# Fitting a nanobody to the loops of a prolyl isomerase

One loop tyrosine stands out at this site, because three nanobody residues from two different loops meet it in the starting design. It belongs to the target, a peptidyl-prolyl cis-trans isomerase from an unclassified Roseivirga, and lies among aromatic and aliphatic side chains bordered by polar groups.

The target sequence: MKKLIFLAVIALVCSCNNSDEEPYDPVAQLQIDLGLIDAHLSDNGQTVQIHPSGIRYSVNNTGNGDFPINGDSVTTQYDIYTLSGRLIDTTNEDLARANGIYSASRSYGPFKYLLGTGTVIEGYEIGTSLLNVGAEGTFYVPSTLAYRNTPAFGLERNEILRIRIDVLEIF

The starting nanobody (VHH): QVQLVESGGGLVQAGGSLRLSCAASGIINQIMYMAWYRQDPGKQRALVARIDSDGGIKYDDSVKGRFTISRDNAKNTVHLQMNSLKPEDTAVYYCNARLWLRPTEYWGQGTQVTVSS

Computed backbone of the complex, before any changes:
């Protein structure tokens, strides 16, 4: 009995020798994230397409219009979840209320942005570019294409996002 | 565009109080957090206080018990109540925000706070 306790104490001391956290390695983190996404998809019996960036996605509803390109102003709607399914943000007021994240200070409704200018996270730009006007898709976005290891309240470091996107209009 | 506009800075005697305000305007995604930073001459901006959308708050140790950050969710406005001011609190104070979906933070132009003896 006492021998096992002694061994555990040694292990804890070794683990506490910290010259700070490991340096951030986005290449390694991407592989970790993709493994977690693929395990999630497998556990839920989901099949998806794979983009060269590593994003796993499905087009839930195809549209009839053009695909957006860099330089287009694109009007979208979105829901953003953690991989585990906690809703973080949405353009849909009713969904925000139903999930306890409604904010009176937030304007709800379609979100317009200029594609290819870095005004949104990279995973969102890639997801938008994979949908034609009228299409909807679901995108599993590795943390390296989202908020990386940046500490933020309400998210873990290296948070994987599941993002639903509609493309409504291109200008 | 998202814009942050600070107000409430100025000159005050040591021991006095100021209330800084920052209003966000423009196209707004869900706010992840809003914060106040300060900048001393020749130094990088340093966090003073931060408040997230969940109401979580972080203060720099030098201001705990003297400064209070609060947020008016209806107006996308953050306030910094600065009590028991010291000459060491003299700096340019910057409003800062991060919104969901955005890869970078937004900054105001800053407001001068000067605390005289």
């Amino acid at each position: 009995m006492k021998k096992l306790i002694f061994l555990a104490v040694i292990a804890l001391v070794c683990s506490c020798n910290n010259s700070d956290e490991e340096p951030y390695d986005p290449v390694a983190q991407l592989q970790i994230d993709l493994g977690l996404i693929d395990a999630h998809l497998s556990d839920n019996g989901q099949t998806v397409q794979i983009h060269p960036s590593g994003i796993r996605y499905s087009v839930n509803n195809t549209g009839n219009g053009d695909f957006p390109i860099n330089g287009d102003s694109v009007t979208t709607q979105y829901d953003i979840y953690t991989l585990s399914g906690r809703l973080i943000d949405t353009t849909n007021e009713d969904l925000a209320r139903a999930n306890g994240i409604y904010s009176a200070s937030r304007s709800y409704g379609p979100f317009k942005y200029l594609l290819g200018t870095g005004t949104v996270i990279e995973g969102y730009e890639i997801g938008t570019s994979l949908l034609n006007v009228g299409a909807e898709g679901t995108f599993y976005v590795p943390s390296t294409l989202a908020y990386r290891n940046t500490p933020a309240f309400g998210l873990e470091r290296n948070e994987i996002l599941r993002i639903r996107i509609d493309v409504l209009e291109i200008f | 565009q998202v814009q942050l506009v600070e107000s409430g800075g100025g000159l005050v005697q040591a021991g006095g109080s100021l209330r800084l305000s920052c209003a966000a305007s423009g196209i707004i995604n869900q706010i992840m957090y809003m914060a106040w930073y300060r900048q001393d001459p020749g130094k990088q901006r340093a966090l003073v206080a931060r408040i997230d959308s969940d109401g979580g708050i972080k203060y720099d140790d030098s201001v705990k018990g003297r400064f209070t950050i609060s947020r008016d969710n209806a107006k996308n406005t953050v306030h910094l109540q600065m009590n028991s001011l010291k000459p060491e609190d003299t700096a340019v104070y910057y409003c800062n925000a991060r919104l969901w979906l955005r890869p970078t933070e937004y900054w105001g132009q800053g407001t001068q706070v000067t605390v005289s003896s």

All structures and outcomes here are computed predictions, not laboratory measurements. Residues are numbered sequentially along each chain, without an antibody numbering scheme. Each variant is compared with the parent sequence, meaning the best design so far.

## Where CDR3 and CDR1 meet the target

What happens on changing CDR3's arginine 102 to leucine? The variant scores below the parent sequence and is dropped. The arginine rests against target Phe111 and hydrogen-bonds to the backbone of Thr119. Leucine's side chain cannot make that bond, a plausible cost, although the variant has no reliable pose to inspect.

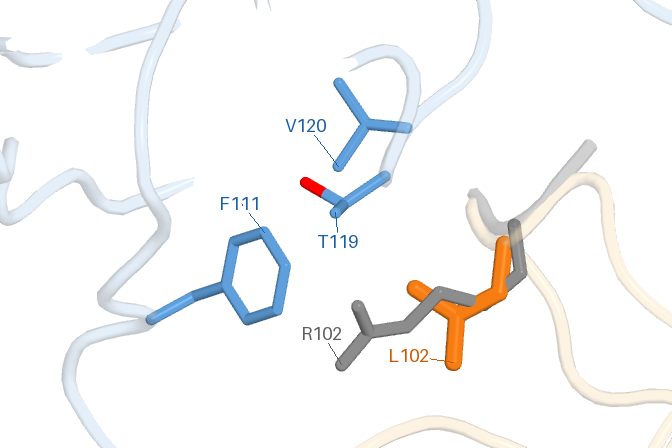
Arginine 102 to leucine, with the old side chain in gray, the new one in orange and target Phe111, Thr119 and Val120 in blue. The close-ups each come from a single predicted structure, whose polar contacts are dashed; the text follows the consensus of the predictions, so the two can differ.

How does a change from methionine 32 to phenylalanine fare in CDR1? It is predicted to bind worse, so methionine stays. The flexible methionine lies against target Tyr147 and Ala152. A rigid ring may fit less easily, but the variant cannot be placed with confidence.

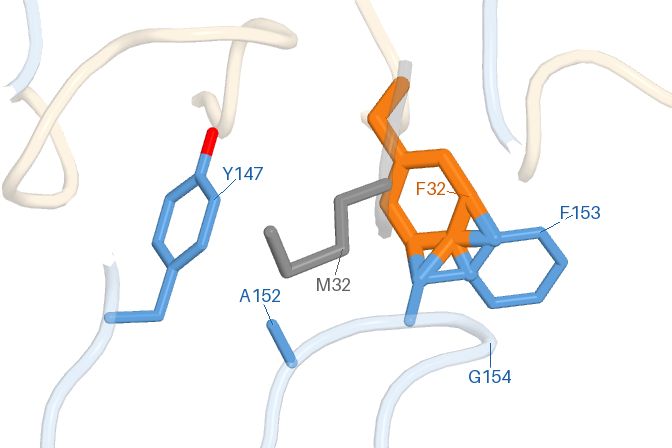
Methionine 32 to phenylalanine, beside target Tyr147, Ala152 and Phe153.

What about isoleucine 28 to lysine, also in CDR1? This variant scores far above the parent sequence and takes its place. Isoleucine only grazes target Arg106 and Ser107, whereas Lys28 hydrogen-bonds to Arg106 through its backbone. The binder's Met32 loses contact with target Ala152. A polar residue may help the loop settle, though these contacts hardly explain so large a gain.

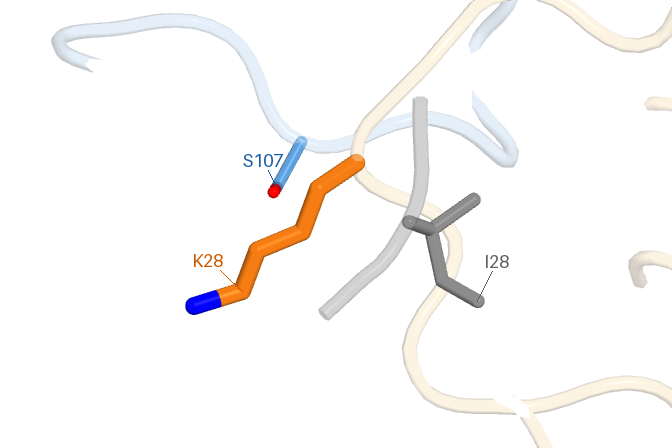
Isoleucine 28 to lysine, near target Ser107.

With Lys28 in place, what comes of changing glutamine 30 to arginine? The variant is predicted to bind more tightly and becomes the parent sequence. Both residues lie against target Asp89 and bond to it through their own backbone. Glutamine also hydrogen-bonds to the backbone of target Ile101, while arginine bonds to the backbone of Ile88 and leans on Ile101. Its longer reach may help, as may a positive charge near the aspartate.

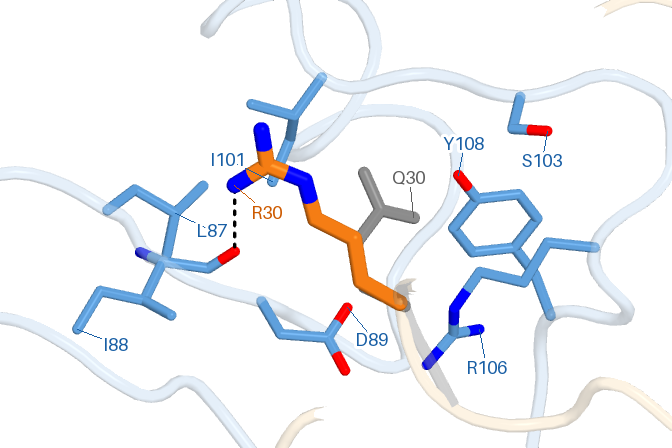
Glutamine 30 to arginine, among target Ile88, Asp89, Ile101 and Arg106.

## Around target Thr119 and Arg106

How does arginine 102 to leucine behave in this new background? Predicted binding is again worse, and arginine stays. Leucine keeps the contact with target Phe111 but loses the hydrogen bonds to Thr119 and Tyr147, suggesting that nonpolar contact alone is a poor substitute.

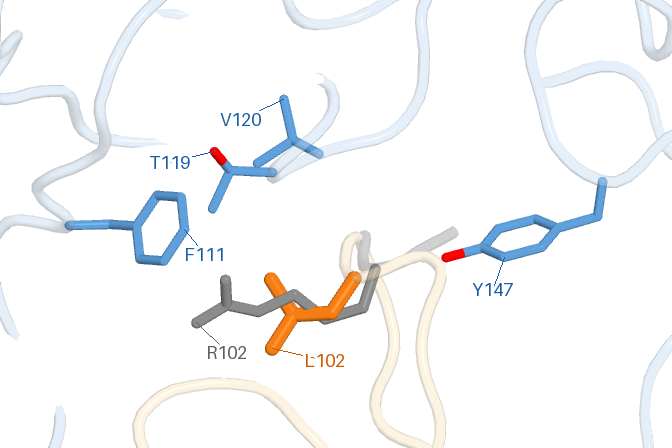
Arginine 102 to leucine, with target Phe111, Thr119, Val120 and Tyr147.

Next door in CDR3, what does proline 103 to leucine do? It scores about level with the parent sequence, which is retained. Leucine keeps proline's contacts with target Thr119 and Val120, reaches Ile121 and adds a backbone-to-backbone bond with Thr119. The binder's Asn29 also gains contact with target Phe111. However, binder Arg102 loses both hydrogen bonds and Arg98 leaves target Tyr147, so gains and losses may cancel.

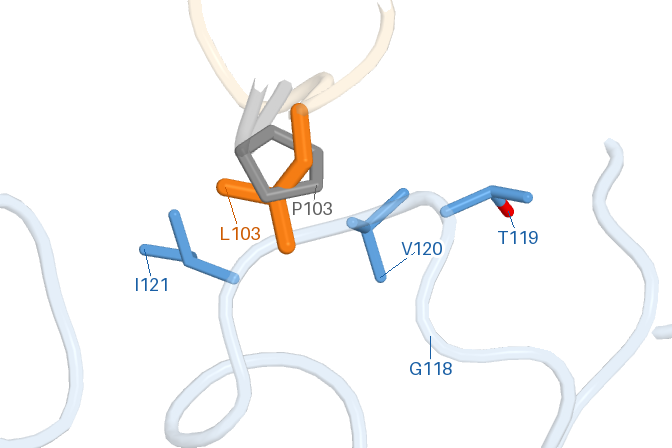
Proline 103 to leucine, along target Thr119, Val120 and Ile121.

Back in CDR1, what follows from lysine 28 to glutamine? Predicted binding is essentially unchanged, and lysine is kept. Glutamine makes the same backbone bond to target Arg106, and the binder's Ile27 adds a backbone bond to target Ser107. The earlier gain at position 28 therefore probably does not depend on positive charge.

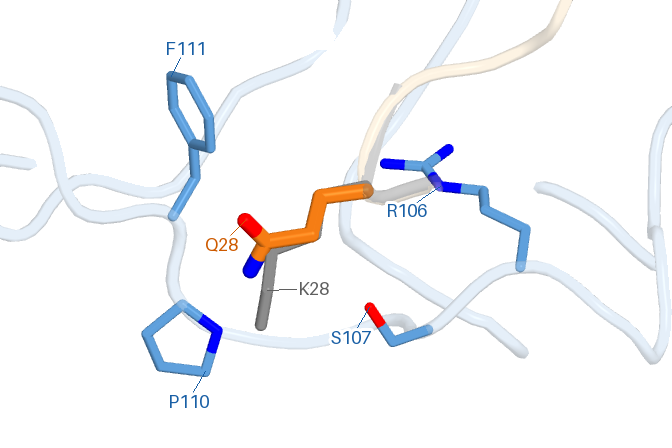
Lysine 28 to glutamine, near target Arg106 and Ser107.

## The hydrophobic pocket and its borders

What is the effect of changing arginine 102 to tryptophan? The variant scores far below the parent sequence and is discarded. The nanobody shifts, and position 102 leaves target Phe111 and Thr119 for Ile88, Tyr147 and Leu155, with a backbone bond to Asp89. Binder Arg30 no longer rests on target Asp89 and Ile101, and binder Lys58 leaves target Phe153. The new ring occupies the patch that the binder's Trp100 covers in the parent sequence, so the two may compete.

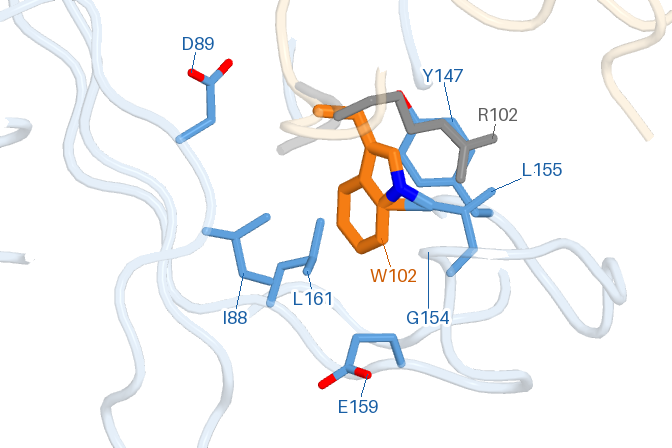
Arginine 102 to tryptophan, with the old binder laid onto the new pose near target Ile88, Asp89, Tyr147 and Leu155.

And arginine 30 to valine? This one is predicted to bind far more weakly and is set aside. The nanobody adopts a different pose, with valine against target Phe111 and none of arginine's contacts with Ile88, Asp89 and Ile101. A short, branched side chain probably cannot span those partners.

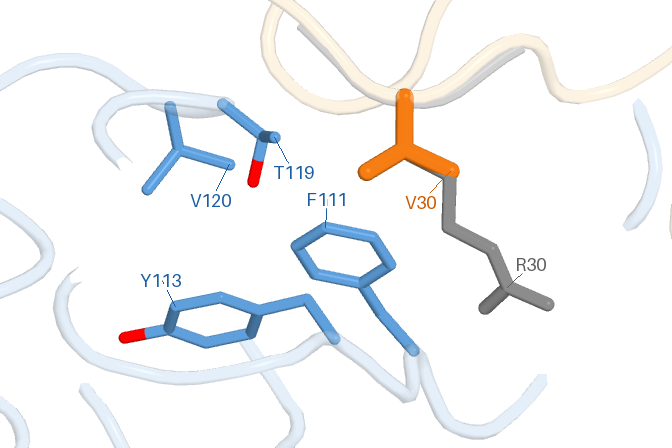
Arginine 30 to valine, with the old binder laid onto the new pose near target Phe111, Tyr113 and Thr119.

In CDR3, how does leucine 101 to glutamate turn out? It scores far below the parent sequence, so leucine remains. Leucine nestles among target Tyr78, Ile80, Phe111, Val120, Ile121 and Tyr124, while its backbone bonds to Ile121 and Tyr147. No dependable pose emerges for glutamate. Burying a carboxylate in such a greasy pocket would likely be costly, since the charge must shed its water.

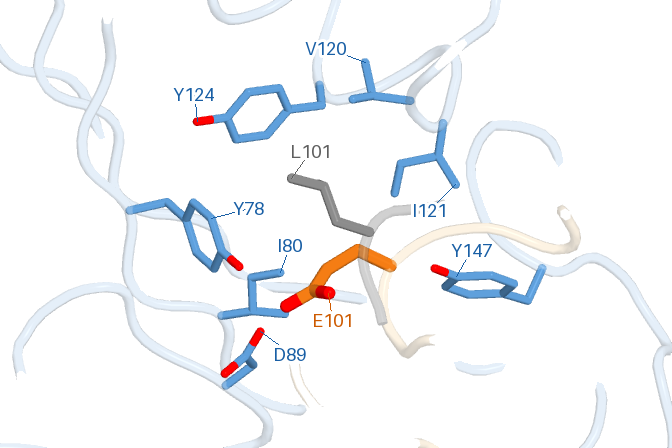
Leucine 101 to glutamate, with the variant laid onto the earlier pose among target Tyr78, Ile80, Ile121 and Tyr124.

What does proline 103 to tyrosine bring? Predicted binding stays about the same, and proline is retained. Tyrosine touches target Val120 and Ile121 and hydrogen-bonds to the backbones of Thr119, Glu122 and Ala146. Binder Asn29 gains target Phe111, and binder Met32 and Tyr33 gain target Phe153. In exchange, the binder's Lys58, Arg98 and Arg102 lose links to target Phe153, Tyr147 and Thr119, respectively. As with leucine here, this looks like an even trade.

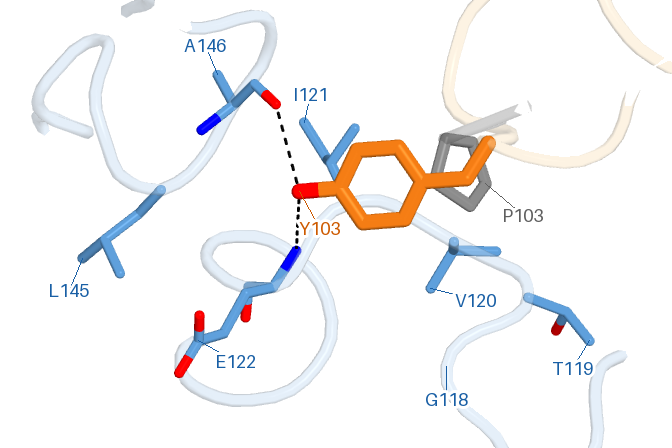
Proline 103 to tyrosine, with target Thr119, Val120, Ile121, Glu122 and Ala146.

## Along CDR1

Where does arginine 30 to glutamate lead? It is predicted to bind far worse and is not kept. The pose changes, taking position 30 from target Ile88, Asp89 and Ile101 to Phe111 and Thr119. Repulsion from Asp89 may contribute, but neutral valine also upsets the pose, so losing arginine's contacts could be enough.

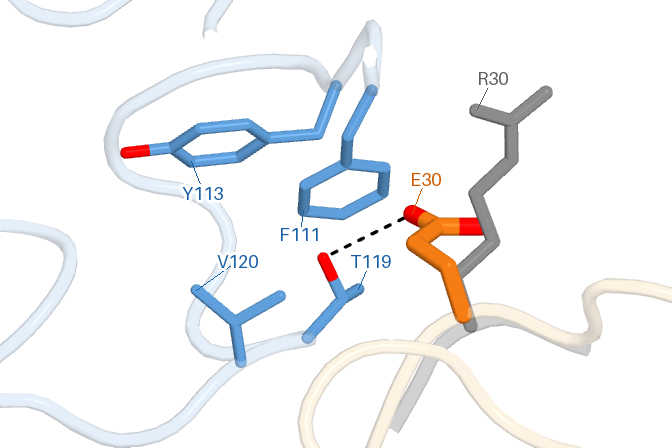
Arginine 30 to glutamate, with the old binder laid onto the new pose near target Phe111 and Thr119.

How does arginine 30 to leucine compare? It scores below the parent sequence, which again keeps arginine. Leucine preserves the contact and backbone bond with target Asp89 and touches Arg106, but gives up Ile88 and Ile101. Holding on to Asp89 may explain why it costs less than valine or glutamate.

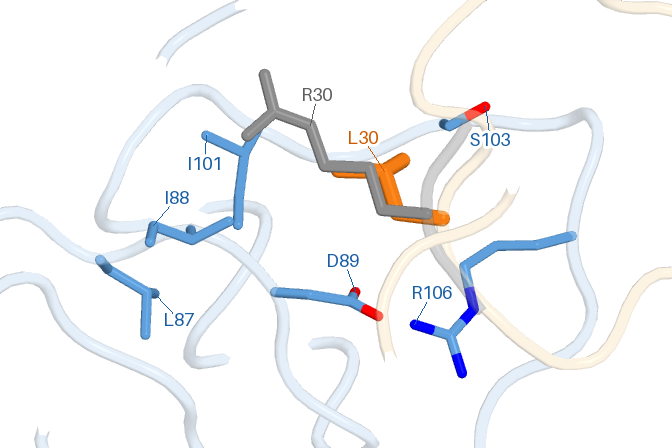
Arginine 30 to leucine, among target Ile88, Asp89, Ile101 and Arg106.

What if the change is asparagine 29 to glutamine? The two score about alike, and asparagine stays. The longer amide exchanges a hydrogen bond to target Tyr78 for contact with Phe111, while binder Leu101 loses its packing against target Ile121. The Tyr78 bond thus appears replaceable.

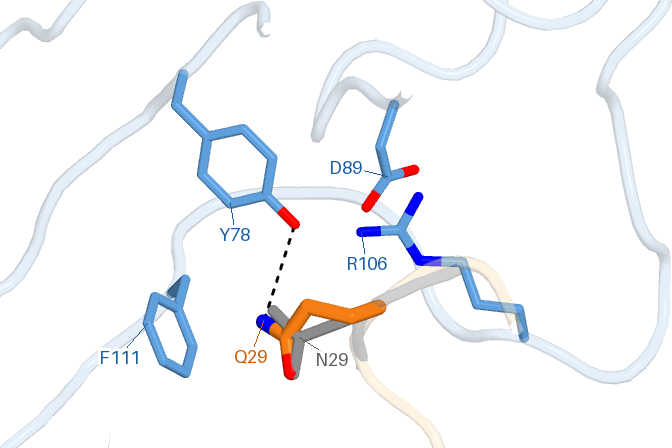
Asparagine 29 to glutamine, beside target Tyr78 and Phe111.

How does the design respond to isoleucine 27 to glutamate? It is predicted to bind more weakly, so the change is dropped. Isoleucine lies against target Arg106 and pairs backbone to backbone with Ser107, whereas glutamate merely brushes Ser105 and Ser107. Binder Lys58 and Arg98 also lose target Phe153 and Tyr147, respectively. Nonpolar contact with Arg106 seems more useful here than an opposite charge.

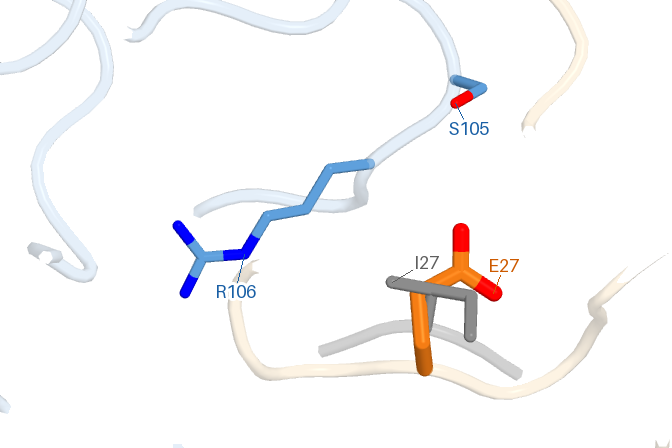
Isoleucine 27 to glutamate, near target Ser105 and Arg106.

## CDR3 beside target Phe111

What results from changing arginine 102 to glycine? The variant scores far below the parent sequence and is discarded. The backbone bond to target Tyr147 survives, but the Phe111 contact and Thr119 bond vanish. Binder Pro103 and Lys58 lose target Thr119 and Phe153, respectively, although binder Asn29 gains Phe111 and binder Tyr33 gains Phe153. Besides removing a side chain, glycine may loosen the loop.

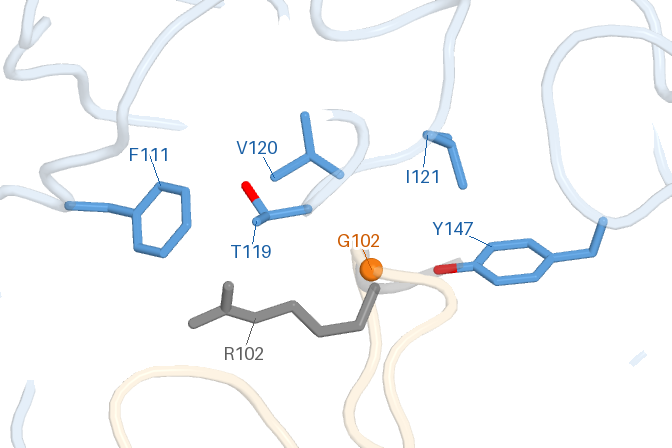
Arginine 102 to glycine, with target Phe111, Thr119 and Tyr147.

## The whole interface

The best design carries two changes, isoleucine 28 to lysine and glutamine 30 to arginine. It scores far above the starting nanobody, and its interface is predicted with moderate confidence.

Its sequence: QVQLVESGGGLVQAGGSLRLSCAASGIKNRIMYMAWYRQDPGKQRALVARIDSDGGIKYDDSVKGRFTISRDNAKNTVHLQMNSLKPEDTAVYYCNARLWLRPTEYWGQGTQVTVSS

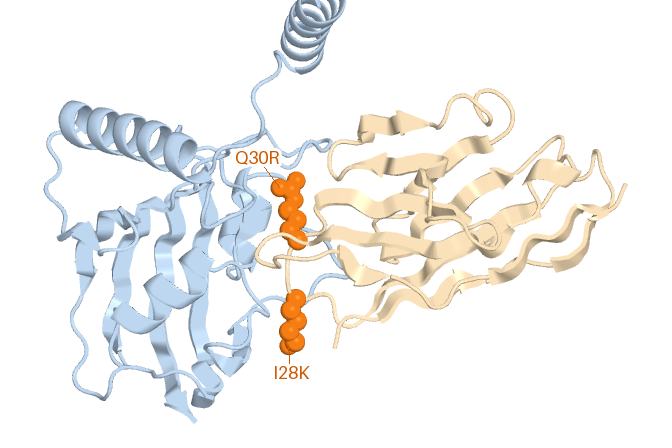
The final complex, with the target in pale blue, the binder in pale orange and the changed side chains, Lys28 and Arg30, as orange spheres.

The predictions favor a hydrophobic center in CDR3, with Leu101 in the target pocket around Tyr78, Ile121 and Tyr124. The binder's Trp100, never varied, covers target Ile88, Tyr147 and Leu155, and its equally untested CDR2 meets target Phe153. At binder positions 30 and 102, arginine outscores every alternative tried, probably because it combines packing with a hydrogen bond to the target's backbone. Position 28 does well with polar lysine or glutamine, while positions 29 and 103 tolerate the changes tried without benefit.

The predictions argue against glutamate at binder positions 27, 30 and 101, phenylalanine at 32, and trading either of those arginines for a nonpolar residue.